Interviewer: What surface does this minibinder cover on its target, a ribonuclease from Alphaproteobacteria?

The target is: MPKIVCGIDEVGRGALAGPLVVASVVFKNYQNVPKNIKDSKKTTQLFRKKIFRSIVNTAYIGTGCVDACIIDKIGITKATKIAVEQSIKSNICNKDIILIDGNIQLNSNHKIINVIKGDCNYISIAAASIVAKFIRDNIMVLKSLEHPVYHWEKNKGYGTKDHLLAIKLYGITEFHRKTYRM

The starting binder is: MSYVSKEILRLLAKAAKDLYEYKKKKFKNDPELMKKVREDYKENMEIIDELAKKSGYDLEDIMKE

Structure prediction before any mutation:
């Protein structure tokens, strides 16, 4: 019987505002997965939306999310572990092997393999990156309607010149990670 | 059998709805843009609805809370 592989990736670790989002993805039938999924980093938002919809219809998905205020309280390393654990628990598919992009040490009974550049090398991690990014990008767009001066709809909370200037002019919000260097 | 938490689904649906309302107000006098705005909203809500169903939720119920 083939091994069931779960890919995990995070989005938002380096952002100055907004949550950390993690997704887990299992494909049970790889014949239906578009092969261009690995190129999603180089593609338009419209193309990413199409791929996201394909993933929803062909895969088992789990998610985890940790808010900026919690990241400030416990630190990014613990926040990432919590979000990864949430994503594993909420993904109802059994998982023979878990591939995680990055260096995250979990205390788990699952077989966990940490990989480098996993979104380039593993289809399930590439899909997890797309799922996490779709969710986080939409959260940041929503928050940008409440706090438009920071331009989160464009910068997604990352430290672009425009975001840093807005912080200097208008201060920080409850959605900023106060422990991060700005 | 939940893929995505109810909280995340509510945030996604609210994001799609609030962005639609914002763009509707902003572009109400441009029929070409409004057509694209309506189509994008419909597609976003279909995607969120599909995700909700696979997560074991009724999207209409989530949006009422």
């Amino acid at each position: 019987m083939p091994k069931i592989v779960c890919g995990i990736d995070e989005v938002g670790r380096g952002a100055l505002a907004g949550p950390l989002v993690v997704a887990s993805v299992v494909f049970k039938n790889y014949q239906n997965v578009p092969k261009n999924i690995k190129d999603s980093k180089k593609t338009t938002q419209l193309f990413r939306k199409k791929i996201f919809r394909s993933i929803v219809n062909t895969a088992y998905i789990g998610t985890g999310c940790v808010d900026a205020c919690i990241i400030d309280k416990i630190g990014i390393t613990k926040a990432t572990k919590i979000a990864v654990e949430q994503s594993i628990k909420s993904n109802i598919c059994n998982k023979d092997i878990i591939l995680i992009d990055g260096n995250i040490q979990l205390n788990s009974n699952h077989k966990i393999i940490n990989v480098i550049k996993g979104d380039c090398n593993y289809i399930s991690i590439a899909a997890a990156s797309i799922v996490a990014k779709f969710i986080r990008d939409n959260i940041m767009v929503l928050k940008s309607l409440e706090h438009p001066v920071y331009h989160w709809e464009k910068n997604k909370g990352y430290g672009t010149k425009d975001h840093l200037l807005a912080i200097k002019l208008y201060g920080i919000t409850e959605f900023h990670r106060k422990t991060y260097r700005m | 059998m939940s893929y995505v938490s109810k909280e995340i689904l509510r945030l996604l649906a609210k994001a799609a709805k609030d962005l639609y309302e914002y763009k509707k107000k902003k572009f109400k006098n441009d029929p070409e843009l409004m057509k694209k705005v309506r189509e994008d909203y419909k597609e976003n809500m279909e995607i969120i609805d599909e995700l909700a169903k696979k997560s074991g939720y009724d999207l209409e119920d989530i949006m009422k809370e």

Designer: It covers a largely helical surface with a neighbouring strand. Binder helix 1 lies along the target's hydrophobic Ile135, Ile139, Val141, Leu142 and Leu145, while helix 2 meets its Lys49, Phe52, Arg53 and Val56. The structures are computed, so every effect on binding is a prediction, not a measurement.

Interviewer: In binder helix 2, Glu50 lies against target Arg53 and forms a salt bridge with it. What does Glu50→Gln do?

Designer: Predicted affinity falls, and the starting design remains the baseline. The candidate cannot be placed reliably on the target. Glutamine is similar in size but neutral, so the negative charge probably matters.

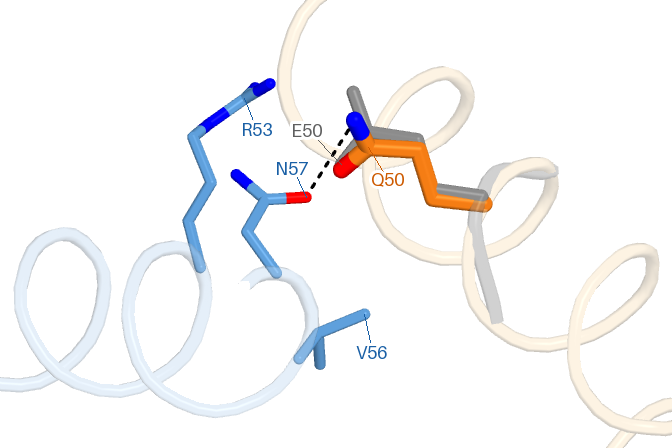
Binder Glu50→Gln is shown with the old side chain gray, the new one orange, and target Arg53, Val56 and Asn57 blue. The close-ups each come from a single predicted structure, whose polar contacts are dashed; the description keeps to bonds found in a majority of the models.

Interviewer: Binder Val4, in helix 1, only grazes target Thr63. How about Val4→Ala?

Designer: Predicted affinity is about the same, so valine stays. Alanine also grazes Thr63, and binder Ile8 gains contact with that residue. Valine's extra methyl groups seem to contribute little here.

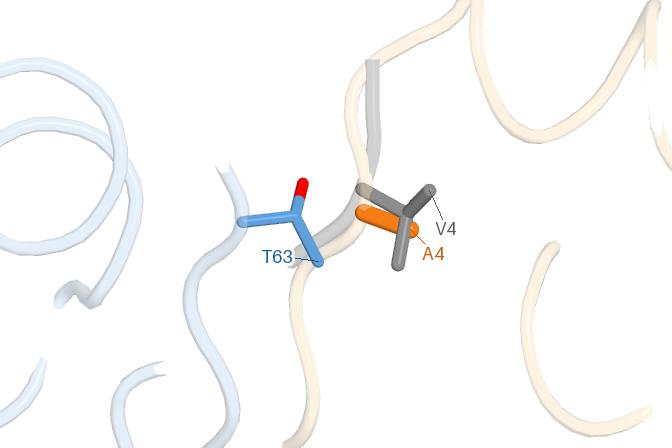
Binder Val4→Ala appears beside target Thr63.

Interviewer: Binder Asp40, in helix 2, makes a salt bridge to target Lys49. What follows from Asp40→Val?

Designer: The modelled interaction gets much weaker, and the edit is dropped. No dependable bound arrangement emerges. A branched hydrocarbon may be a poor neighbour for the charged lysine, and it can accept no hydrogen bond.

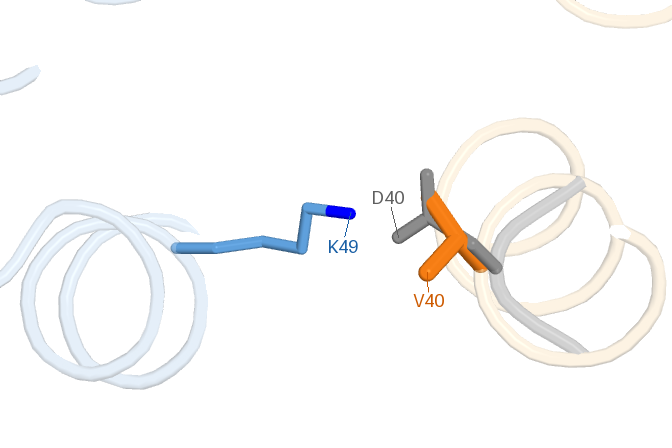
Binder Asp40→Val is laid onto the earlier design's pose, near target Lys49.

Interviewer: Ser55, further along binder helix 2, has no consistent target contact. What happens with Ser55→Met?

Designer: Predicted affinity rises sharply, and this candidate becomes the baseline. Methionine reaches Thr63 on the target's strand, and the binder shifts. Its Ser2 hydrogen-bonds to target Gln86, while its Tyr3 rests against target Cys65 with a hydrogen bond between their backbones. The salt bridge from binder Asp40 to target Lys49 is lost, so that bridge is apparently dispensable here. The long, flexible side chain probably fills space that serine cannot reach.

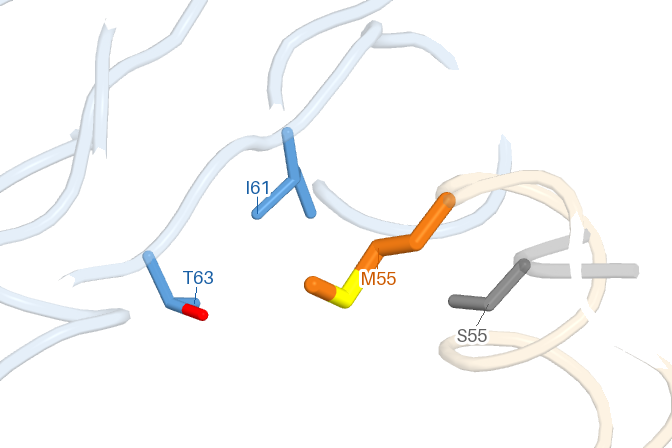
Binder Ser55→Met is drawn with target Ile61 and Thr63.

Interviewer: Binder Ile47, in helix 2, nestles against target Lys49, Phe52 and Arg53. How does Ile47→Val fare?

Designer: Predicted affinity is far lower, so the baseline stands. The candidate's placement is too uncertain to assign contacts. Valine is just one carbon smaller, which suggests that this baseline depends on a close fit there.

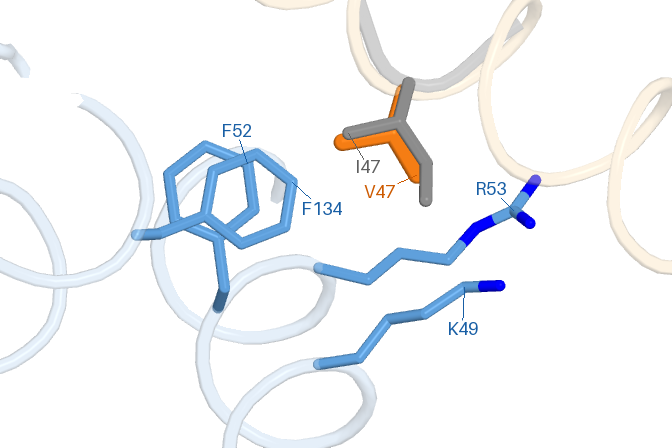
Binder Ile47→Val sits among target Lys49, Phe52, Arg53 and Phe134.

Interviewer: And Ile47→Leu, which offers those same target residues a side chain of equal size?

Designer: Predicted affinity falls steeply, and isoleucine stays. Leucine touches target Phe52 and Arg53 but misses Lys49, and binder Leu51 loses target Val56. Since only the branching differs, shape appears to matter as well as volume.

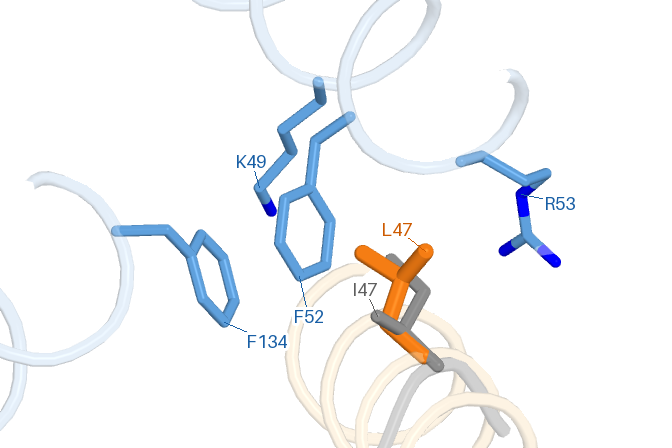
Binder Ile47→Leu is shown with target Lys49, Phe52, Arg53 and Phe134.

Interviewer: Binder Asn44, in helix 2, hydrogen-bonds to target Lys49. What comes of Asn44→Gly?

Designer: The modelled interaction gets far weaker, and the edit is set aside. The binder finds no well-defined position. Glycine has no side chain to make that bond and may also loosen the helix.

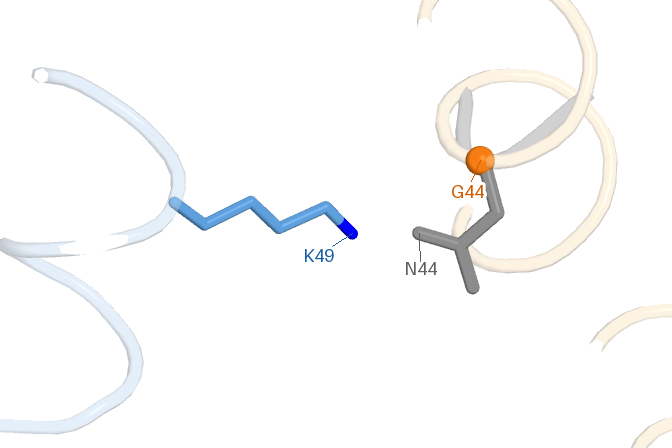
Binder Asn44→Gly appears next to target Lys49.

Interviewer: What if that partner of target Lys49 becomes aromatic, with Asn44→Tyr?

Designer: Predicted affinity is much lower, so asparagine remains. Tyrosine leaves Lys49 to touch and hydrogen-bond with target Asn138. At target Gln86, binder Val4 gains contact and binder Ser2 loses its hydrogen bond. Both replacements for asparagine suggest that its link to Lys49 is hard to make up for.

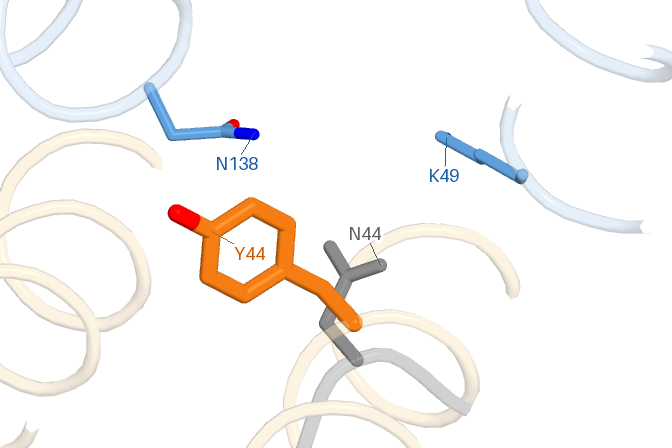
Binder Asn44→Tyr is drawn with target Lys49 and Asn138.

Interviewer: Back at binder Ile47, against target Lys49, Phe52 and Arg53, what does Ile47→Phe do?

Designer: Predicted affinity falls a long way, leaving the baseline as it is. There is no trustworthy placement to inspect, but a large, rigid ring may not fit where isoleucine does.

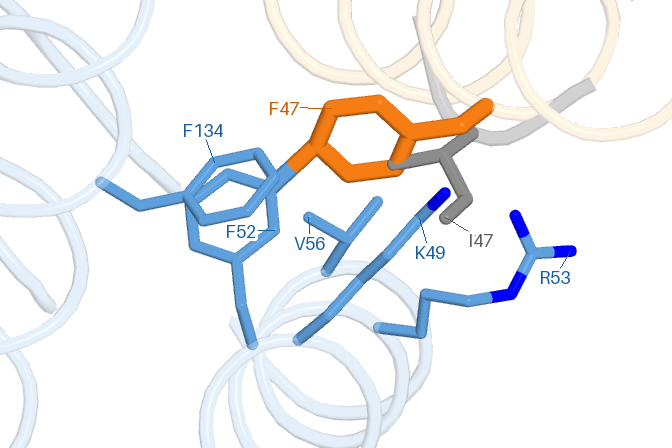
Binder Ile47→Phe lies near target Lys49, Phe52, Arg53, Val56 and Phe134.

Interviewer: One helical turn along, binder Leu51 touches target Val56 and Ile61. What about Leu51→Phe?

Designer: Predicted affinity is higher, and Phe51 joins Met55 in the baseline. The ring keeps both contacts and adds target Phe52 and Ile135, probably filling the hydrophobic space between the target's helices and strand more fully. Binder Val4 now meets target Gly64, Cys65 and Gln86, while binder Ser2 and Tyr3 give up their links to Gln86 and Cys65.

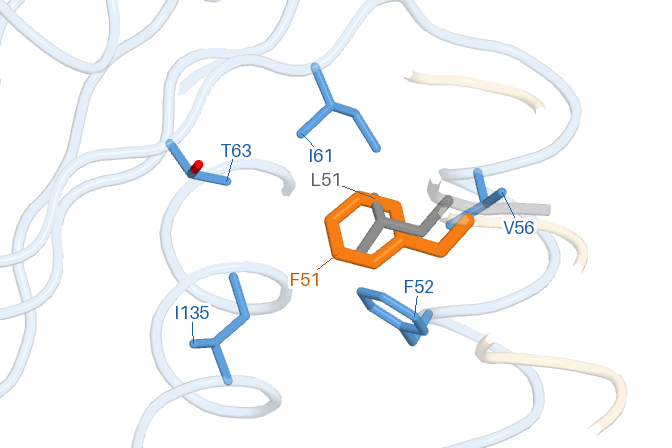
Binder Leu51→Phe is shown among target Phe52, Val56, Ile61, Thr63 and Ile135.

Interviewer: In helix 1, binder Leu11 rests on target Ile139. How does Leu11→Gln compare?

Designer: The modelled interaction is about as strong, and leucine stays. Glutamine touches target Ile139 and Leu142, while binder Ala15 loses target Asn138. Its methylene groups may stand in for part of leucine's hydrophobic surface.

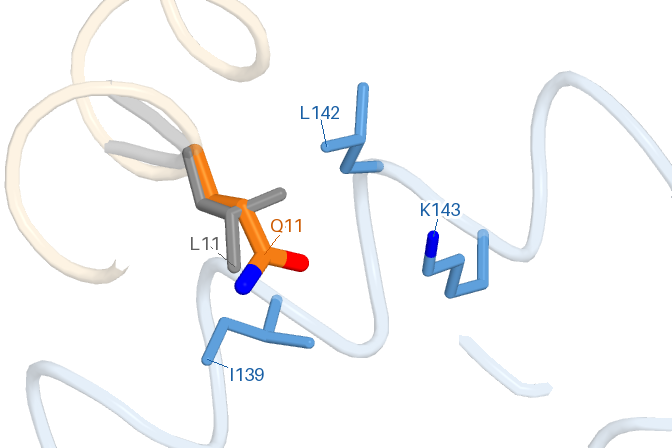
Binder Leu11→Gln appears with target Ile139, Leu142 and Lys143.

Interviewer: Binder Ala13, also in helix 1, makes no lasting contact with the target. What is the effect of Ala13→Gly?

Designer: Predicted affinity hardly moves, and the edit is not kept. Glycine has no regular partner either. Elsewhere, binder Met55 gains target Ile61, and binder Lys54 stops packing against target Ala59. The lost methyl group probably lies outside the interface.

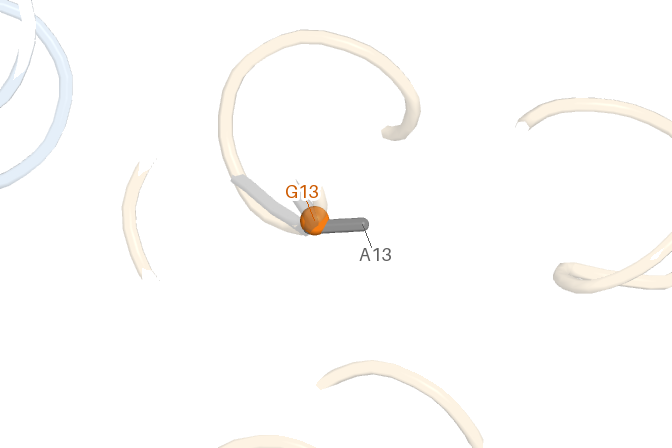
Binder Ala13→Gly is shown with no target residue near enough to draw.

Interviewer: Binder Ile47 still touches target Lys49, Phe52 and Arg53. What does Ile47→Val do on the present baseline?

Designer: Predicted affinity is essentially unchanged, and isoleucine is retained. Valine contacts Phe52 and Arg53 but not Lys49. The earlier baseline, where this edit carries a large predicted cost, differs only in having Leu51. Binder Phe51, which also touches target Phe52, may therefore support the patch enough to allow a smaller neighbour.

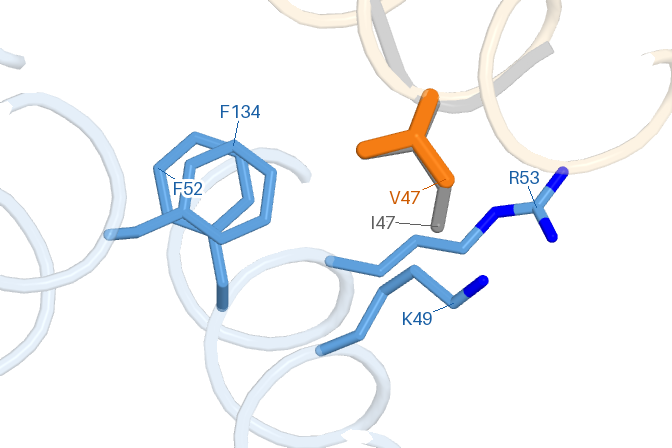
Binder Ile47→Val is drawn beside target Lys49, Phe52, Arg53 and Phe134.

Interviewer: Binder Lys54, in helix 2, lies against target Val56 and Ala59 and hydrogen-bonds to the Ala59 backbone. What happens with Lys54→Leu?

Designer: Predicted affinity stays roughly level, so the baseline keeps lysine. Leucine holds on to Val56 and exchanges Ala59 for target Ile61. The new hydrophobic contact plausibly offsets the lost hydrogen bond.

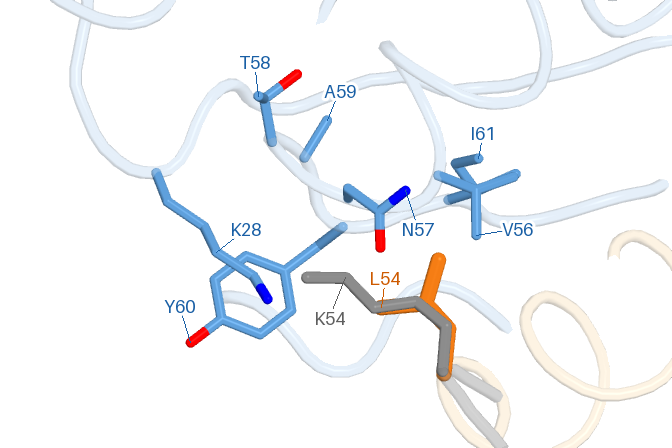
Binder Lys54→Leu is shown with target Lys28 and the stretch from Val56 to Ile61.

Interviewer: At binder Leu11, which leans on target Ile139, what does Leu11→Met give?

Designer: The modelled interaction changes little, and the baseline holds. Methionine reaches target Ile139 and Leu142, as glutamine does. The position seems to tolerate different chemistries, and the added contact brings no clear predicted benefit.

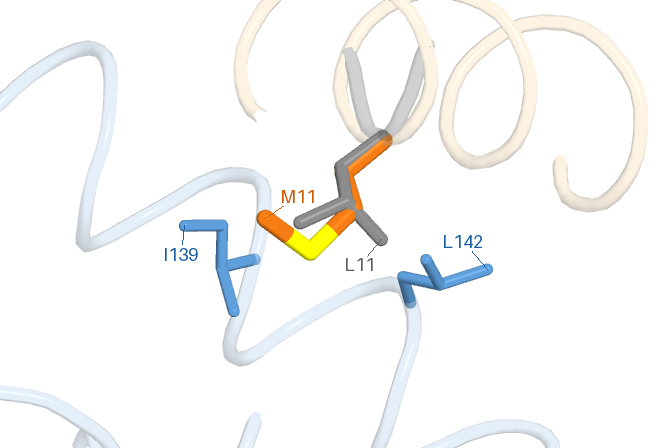
Binder Leu11→Met sits beside target Ile139 and Leu142.

Interviewer: Which design comes out best overall?

Designer: The one carrying Ser55→Met and Leu51→Phe. Its predicted affinity is far higher than the starting design's, and its interface is modelled with confidence.

Its sequence is: MSYVSKEILRLLAKAAKDLYEYKKKKFKNDPELMKKVREDYKENMEIIDEFAKKMGYDLEDIMKE

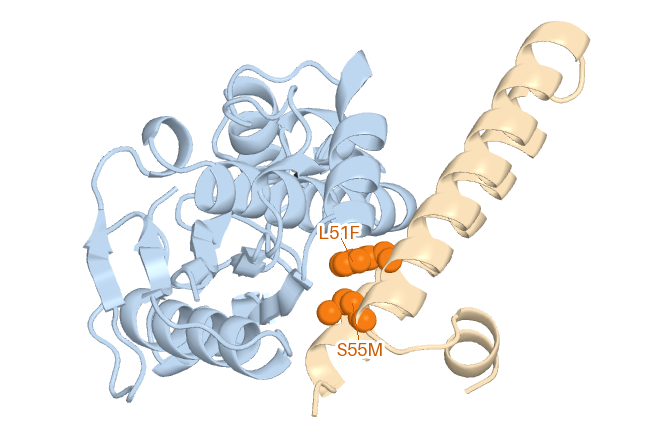
The whole final complex shows the target in pale blue and the binder in pale orange, with the side chains from Leu51→Phe and Ser55→Met as orange spheres.

Interviewer: So what does this target want from a binder?

Designer: The predictions favor large hydrophobic side chains late in binder helix 2: methionine at 55, toward the target's strand, and phenylalanine at 51, spanning target Phe52, Val56, Ile61 and Ile135. Met55 has no steady contact in the final model, so contacts alone do not fully explain its benefit. At binder position 47 they favor isoleucine, with valine tolerated only alongside Phe51.

Beside that patch, they favor polar partners for the target's positive charges: binder Glu50 for Arg53, and binder Asn44 and Asp40 for Lys49, with the Asp40 salt bridge present again in the final model. Binder helix 1 covers the target's hydrophobic stretch from Phe134 to Leu145, using Ile8, Leu12, Ala15, Leu19 and Tyr22 among others, though no edit tests these five. Binder positions 4, 11, 13 and 54 accept the edits tried with little predicted effect.

The predictions argue against neutralizing binder Glu50, putting valine at 40, or replacing Asn44 with glycine or tyrosine. At least alongside Leu51, they also argue against shrinking, rebranching or enlarging Ile47.